# Reshaping a nanobody against an SgcJ/EcaC family oxidoreductase

Our target was an SgcJ/EcaC family oxidoreductase from Actinomycetes.

Target sequence: MSQRSKDEEAIKEILLSMARAWNAGDGAGYAAPFLDDANYISYDGQLAEGRQVIQDIHQMLFDGPLKGSKMDDQHHGDPKIHFLTDDSAVIISVGGVSFGESAETDPDRGSIVSLTAVRQGDTWKLASFQNTRRQAAYQH

Starting nanobody, numbered sequentially rather than by an antibody scheme: QLQLVESGGGLVQAGGSLRLSCTASGSAYDMGWFRQGPGKEREFVAYIDNSGSDTYYADSVKGRFTISRDNAKNTLYLQMNSLKSEDTAVYYCAAFSSGGVLYAVWGKGTRVTVSS

Backbone model:
Amino acid sequence: MSQRSKDEEAIKEILLSMARAWNAGDGAGYAAPFLDDANYISYDGQLAEGRQVIQDIHQMLFDGPLKGSKMDDQHHGDPKIHFLTDDSAVIISVGGVSFGESAETDPDRGSIVSLTAVRQGDTWKLASFQNTRRQAAYQH
Amino acid sequence: QLQLVESGGGLVQAGGSLRLSCTASGSAYDMGWFRQGPGKEREFVAYIDNSGSDTYYADSVKGRFTISRDNAKNTLYLQMNSLKSEDTAVYYCAAFSSGGVLYAVWGKGTRVTVSS
Repeated sequence: MSQRSKDEEAIKEILLSMARAWNAGDGAGYAAPFLDDANYISYDGQLAEGRQVIQDIHQMLFDGPLKGSKMDDQHHGDPKIHFLTDDSAVIISVGGVSFGESAETDPDRGSIVSLTAVRQGDTWKLASFQNTRRQAAYQH
Repeated sequence: QLQLVESGGGLVQAGGSLRLSCTASGSAYDMGWFRQGPGKEREFVAYIDNSGSDTYYADSVKGRFTISRDNAKNTLYLQMNSLKSEDTAVYYCAAFSSGGVLYAVWGKGTRVTVSS
């Protein structure tokens, strides 16, 4: 397997690990792929600076209003991965959150995410994360 | 640093009502209430977004508890009606700070005891 293919699989595994951590309510696991000084922009335009802040905010939400919510930890929409260098990439990923027993994504919680990833040694880390909530088509 | 101070806890008979307050030392973004009963893990009670328009409740308190906020006073409220013995807990205020960079903060809690 080529180095490019290994790097793509590593990046995809980051996305799946974050979904699994979300589904487990695990703020530390959700934040783990981020650099210490990563920037995280939530769907409503709020900036969290640093891995510890990303963890603390998500842990509070997982304990409260996001308790029982799910991400798709089996399918991540075949993310578009654009390597800028051998050690850096931009990723576009489509995802969403659902509640209850349904595996279907809540239409009000669908998202498109832009991430920046960098390789440090044998490990890929996230430098930035920006979530845009998908909206229904505009109608008259 | 943002600080949160809860008040309004006390002893109340089952079926009674109590109102908790949480005063923040500055502007807060989203805010919420959590509680920890004797021998239990901390659990979610209610959450309210920055604007005050979106609210979320644990199933065990829906219809009995109402969360609200007064942003001019930096104060969060929890109106608790039809109290039950299982509502006995220390109630914690939680908030995200505002002002460009978010962080999470917790109060020290206020005790509510519901007697039969």

Every structure and binding effect I describe came from computational prediction, not from a laboratory measurement.

## 1. L102Y

Let's begin with L102Y in the binder, where the predicted binding verdict was unfavorable. The original leucine, in the CDR3 loop, lay against target Q46 and I57, and its backbone hydrogen-bonded to that of target L47. With tyrosine, no reliable arrangement of the complex emerged. Perhaps the larger ring suited this spot less well. The starting design remained our baseline.

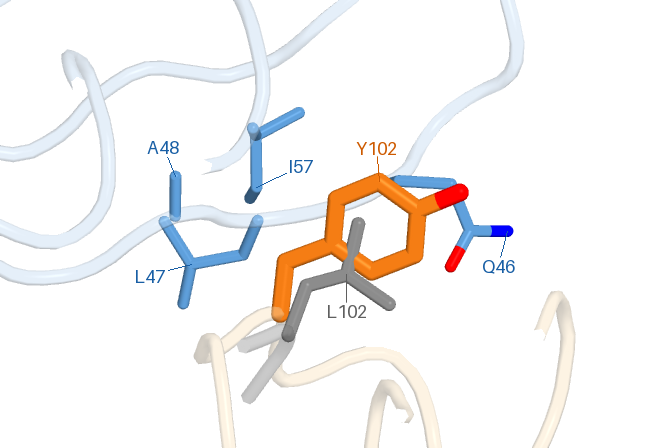
L102Y near target Q46, L47, A48 and I57, with the old side chain in gray, the new one in orange and target residues in blue. Only one of the repeated predictions is pictured each time, with dashes for its possible hydrogen bonds; some don't hold up in repeat predictions, and the text doesn't count them.

## 2. Y29F

Given Y29F, the binder was expected to bind the target far worse. Y29, in CDR1, had hydrogen-bonded to target D44 and rested against Q46, whereas the variant could not be placed with confidence. Notice that phenylalanine lacks only the hydroxyl, which suggested that the bond to the acidic D44 was an important anchor.

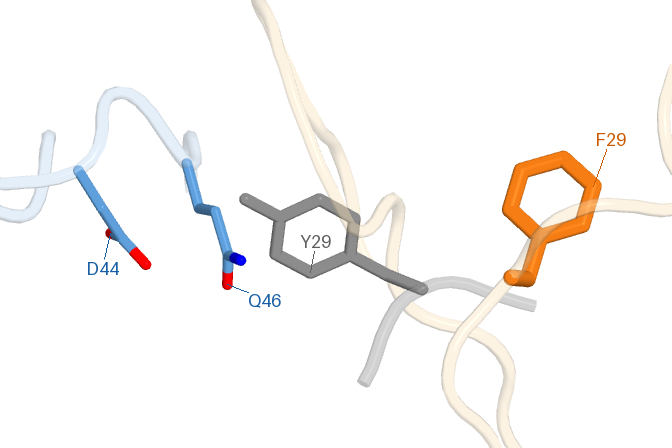
Y29F beside target D44 and Q46.

## 3. Y103I

Engineered into the baseline, Y103I greatly loosened predicted binding. This CDR3 tyrosine had only grazed V53 and I57 on the target's helix, yet with isoleucine the binding geometry became uncertain. Such light contacts did not explain so large a loss, though the ring may have helped shape the loop.

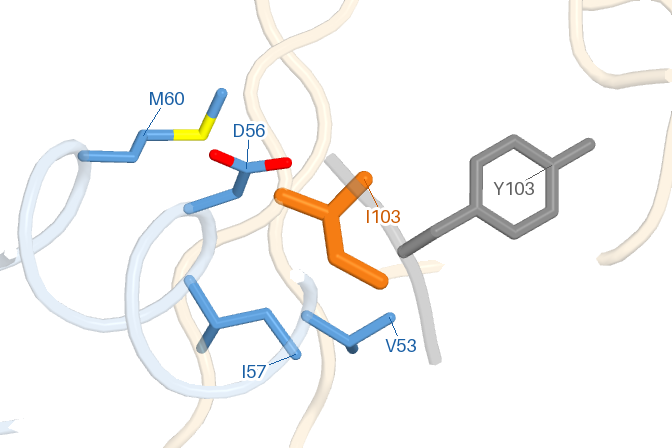
Y103I laid onto the earlier design's pose, with target V53, D56, I57 and M60.

## 4. Y47V+A95V

For Y47V+A95V, the computed verdict on binding was unfavorable. The binder's framework residue Y47 had covered target L61 and P65, while A95, at the base of CDR3, had just brushed target M60. The variant found no dependable position. One valine may have been too short or the other too bulky, and the pair could not tell us which.

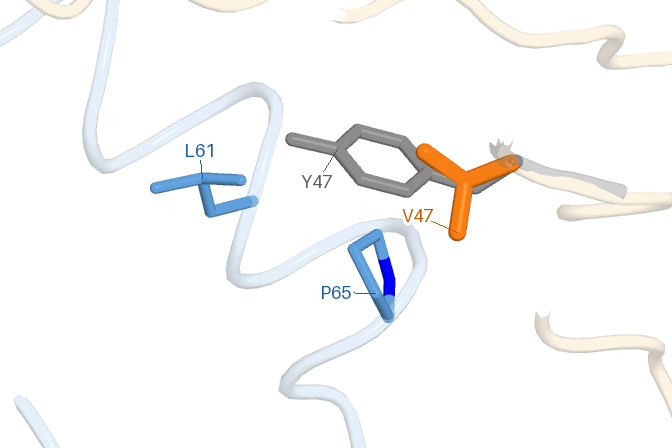
Y47V superimposed on the earlier pose, near target L61 and P65.

## 5. Y47L+Y56I

With Y47L+Y56I, the binder was predicted to bind worse. Both tyrosines had touched target P65, with Y47 also reaching L61, and their replacements left the docking unresolved. Aromatic faces often sit well against proline, so losing the rings plausibly hurt, although neither mutation was tested alone.

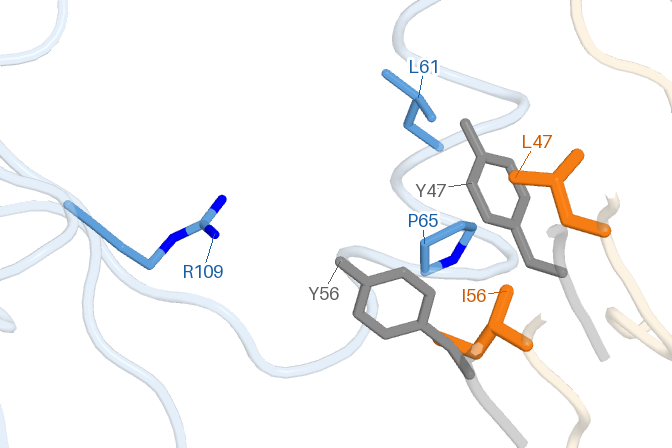
Y47L+Y56I with target L61, P65 and R109.

## 6. Y47F

Introduced into the baseline, Y47F tightened modelled binding. Phenylalanine met target L61 and P65 just as tyrosine had, so no new partner accounted for the gain. My reading is that this nonpolar patch suited a ring but offered little to a hydroxyl, which is costly to pull out of water. This variant became the baseline.

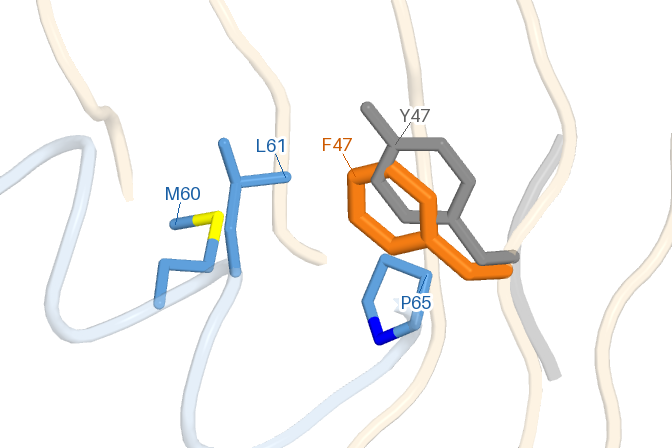
Y47F alongside target M60, L61 and P65.

## 7. F47Y+N50R

Turning to F47Y+N50R, the predicted verdict was strongly unfavorable. One mutation restored the hydroxyl to the ring facing target L61 and P65. The other put a long, positive side chain into CDR2, where N50 had made no consistent target contact. No trustworthy complex resulted. The reversal probably cost something, and arginine may have added to the damage.

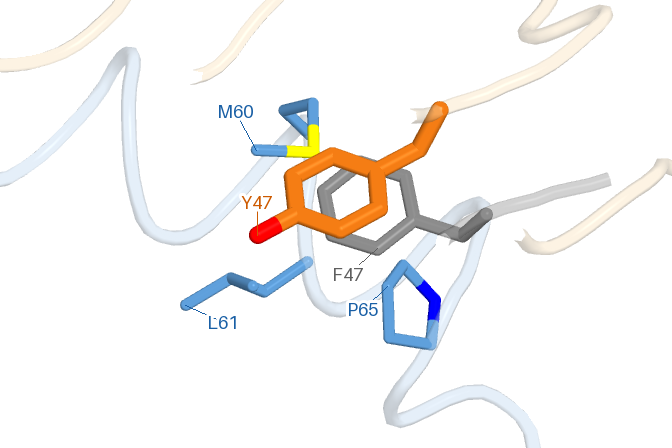
F47Y near target M60, L61 and P65.

## 8. A104K

Once given A104K, the binder was expected to bind much more weakly. This CDR3 alanine had sat against target D56, so you might have imagined lysine forming a salt bridge. Instead, the binder lost any well-defined placement. The space beside the helix may have been too tight for a long side chain, whatever its charge.

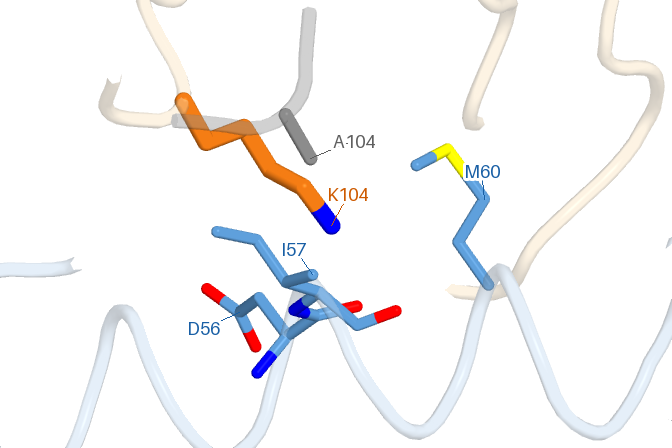
A104K with target D56, I57 and M60.

## 9. F96S+V105M

Built into the baseline, F96S+V105M sharply weakened computed binding. F96, in CDR3, had spanned target I57, M60 and L61, a hydrophobic face of the helix, whereas V105 had scarcely reached M60. The new contacts were too uncertain to read. I suspect the small, polar serine, but this pair did not isolate it.

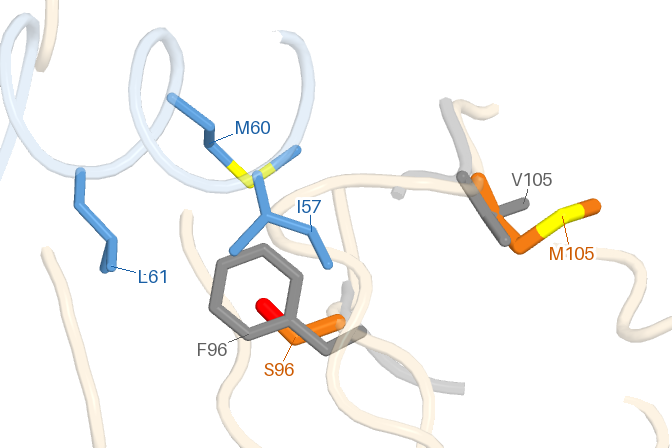
F96S+V105M overlaid on the earlier pose, with target I57, M60 and L61.

## 10. F47G

For F47G, the modelled binding verdict was heavily unfavorable. Glycine removed the whole side chain that had covered target L61 and P65, and the binder no longer settled convincingly on the target. Together with the earlier variants here, that pointed to a need for a broad, nonpolar ring.

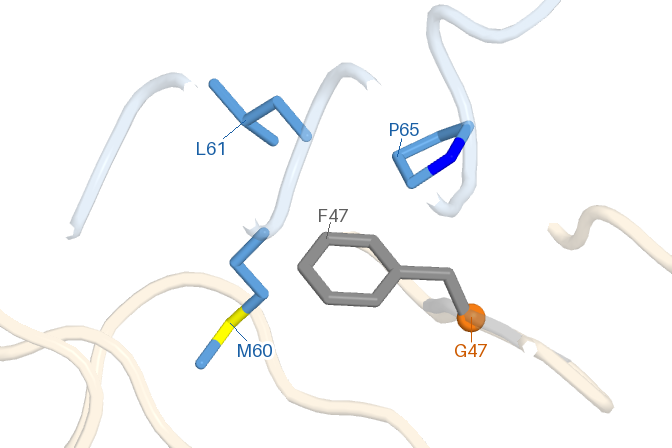
F47G placed on the earlier pose, beside target M60, L61 and P65.

## 11. F96G

Carrying F96G, the binder was predicted to bind far worse. No side chain remained to cover target I57, M60 and L61, and no reliable binding mode appeared. This time position 96 changed alone, so it clearly mattered, probably by supplying hydrophobic bulk. Glycine may also have made CDR3 too flexible.

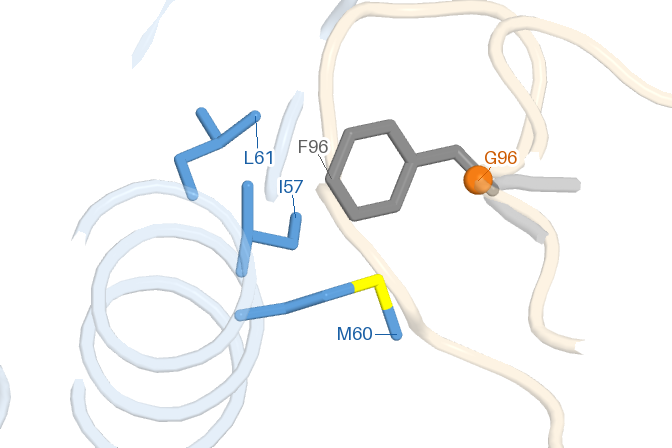
F96G laid over the earlier pose, with target I57, M60 and L61.

## 12. L102Y

Added to the baseline that now contained F47, L102Y loosened predicted binding. Tyrosine kept leucine's contacts with target Q46 and I57 and the backbone hydrogen bond to target L47. It also reached target A48, while binder G100 gained its own backbone bond to target L47. So the contacts did not explain the loss: touching more of the target was no guarantee of a better design.

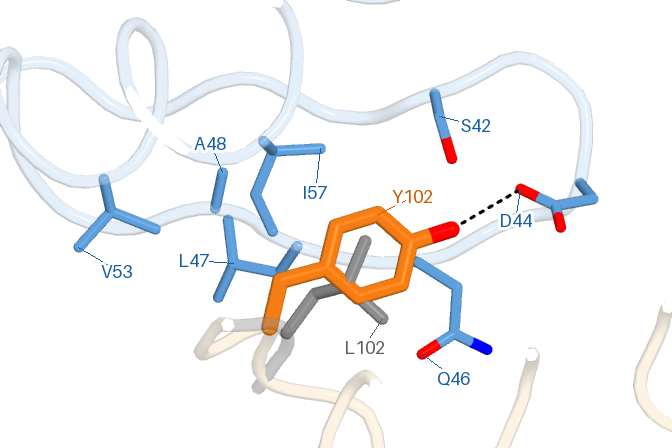
L102Y among target residues including Q46, L47, A48 and I57.

## 13. Y56W

Looking at Y56W, the computed verdict on binding was favorable. This position, at the edge of CDR2, leaned on target P65 both before and after the mutation. Tryptophan's wider ring system may simply have covered the proline more fully. The baseline now carried Y47F+Y56W.

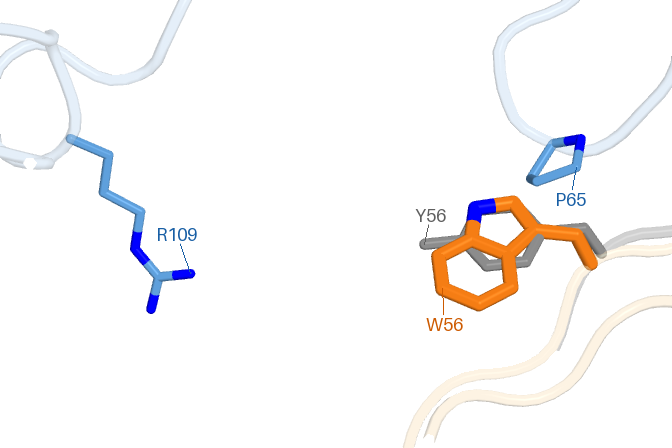
Y56W with target P65 and R109.

## 14. W56L+G100Y

Given W56L+G100Y, the binder was expected to hold the target far less well. Leucine replaced the ring lying on target P65, and tyrosine replaced a CDR3 glycine that had lightly touched target L47. The resulting complex was poorly defined. Lost coverage of the proline, a crowded loop, or both could have been responsible.

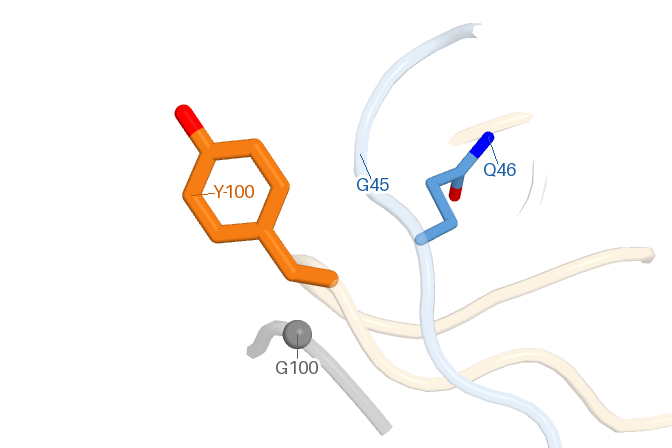
G100Y near target G45 and Q46.

## 15. F96L+L102I

Engineered in together, F96L+L102I tightened predicted binding. L96 retained target I57 and M60 but gave up L61. I102 kept target Q46, I57 and the backbone bond to target L47, and added A48. Nearby, binder A104 gained contact with target I57. These compact hydrophobic residues may have let CDR3 sit more snugly, although neither could take the credit alone. Both joined the baseline.

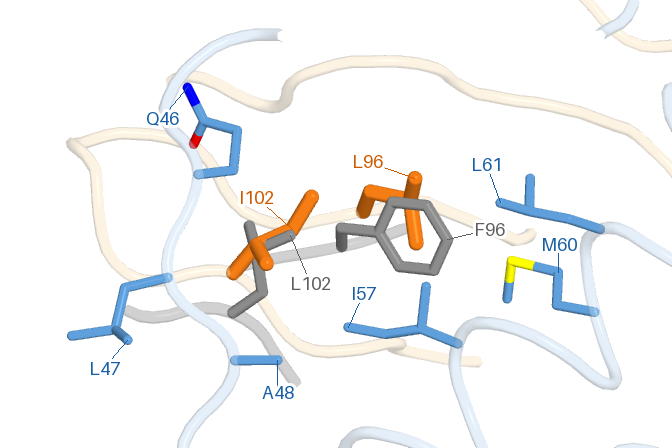
F96L+L102I with target Q46, L47, A48, I57, M60 and L61.

## 16. I102P

With I102P, the predicted verdict was severely unfavorable. Proline touched target L47 but lost the backbone bond to it, along with the contacts to Q46, A48 and I57. Binder G100 also lost its bond to target L47, binder F44 left target D63, and binder A104 left target I57. Meanwhile, binder D30 came close to target D44, pairing two negative charges. Proline has a constrained backbone and no amide hydrogen, so it probably disrupted the pairing with the target's strand.

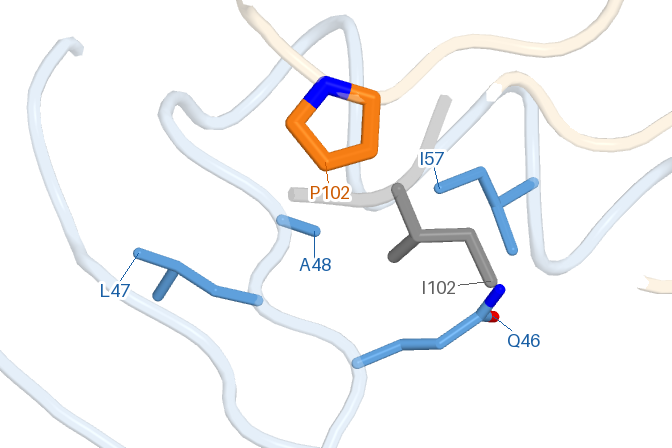
I102P beside target Q46, L47, A48 and I57.

## 17. G100V+I102Y

On receiving G100V+I102Y, the binder was predicted to bind worse. G100 had shared a backbone hydrogen bond with target L47, whereas valine made no lasting target contact. Y102 kept all of isoleucine's partners, and binder L96 picked up target L61. Valine may have resisted a backbone shape open to glycine, but tyrosine at 102 had already fared poorly alone, so either could have contributed. The baseline stood.

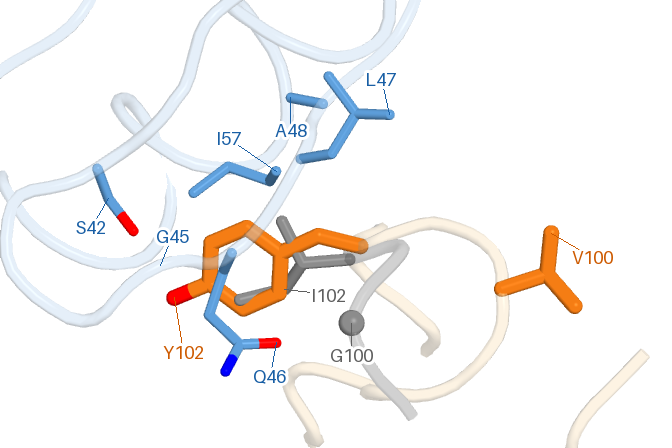
G100V+I102Y among target residues including Q46, L47, A48 and I57.

## What this target wants from a binder

The best design carried Y47F+Y56W+F96L+L102I. Its interface was confidently modelled, and it was predicted to bind far better than the starting nanobody.

Final sequence: QLQLVESGGGLVQAGGSLRLSCTASGSAYDMGWFRQGPGKEREFVAFIDNSGSDTWYADSVKGRFTISRDNAKNTLYLQMNSLKSEDTAVYYCAALSSGGVIYAVWGKGTRVTVSS

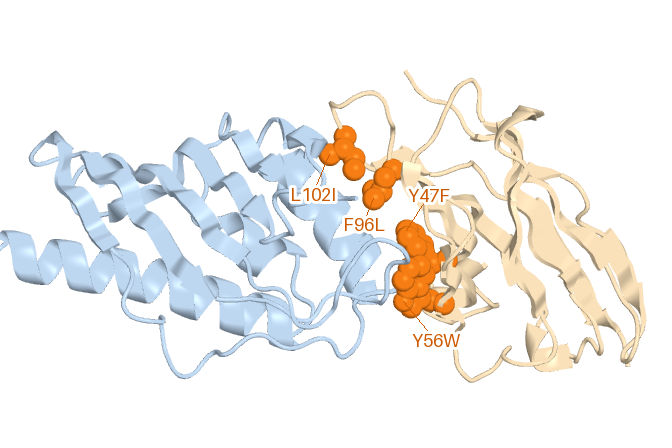
The whole final complex, with the target in pale blue, the binder in pale orange and the side chains that differ from the start as orange spheres.

Let me leave you with three parts of the target. Along its strand and the adjoining loop, the predictions favored hydrogen bonds: binder Y29 to target D44, and the backbones of binder G100 and I102 to target L47. That meant tyrosine at 29, probably glycine at 100, and a branched aliphatic residue at 102, with neighboring V101 resting on target E49.

On the helix around target I57 and M60, they favored a close hydrophobic fit, with leucine or phenylalanine at binder position 96 and a small alanine at 104. Binder F34, A94 and W106 also met target M60, but were never varied.

Around target L61 and P65, they favored aromatic faces, with phenylalanine at binder position 47 and tryptophan at 56. Removing a hydroxyl helped at 47 and hurt badly at 29, where it had a likely partner.

The binder changes to avoid, by these predictions, were glycine at 47 or 96, proline or tyrosine at 102, lysine at 104, and isoleucine in place of Y103, a residue that mattered far more than its light contacts suggested.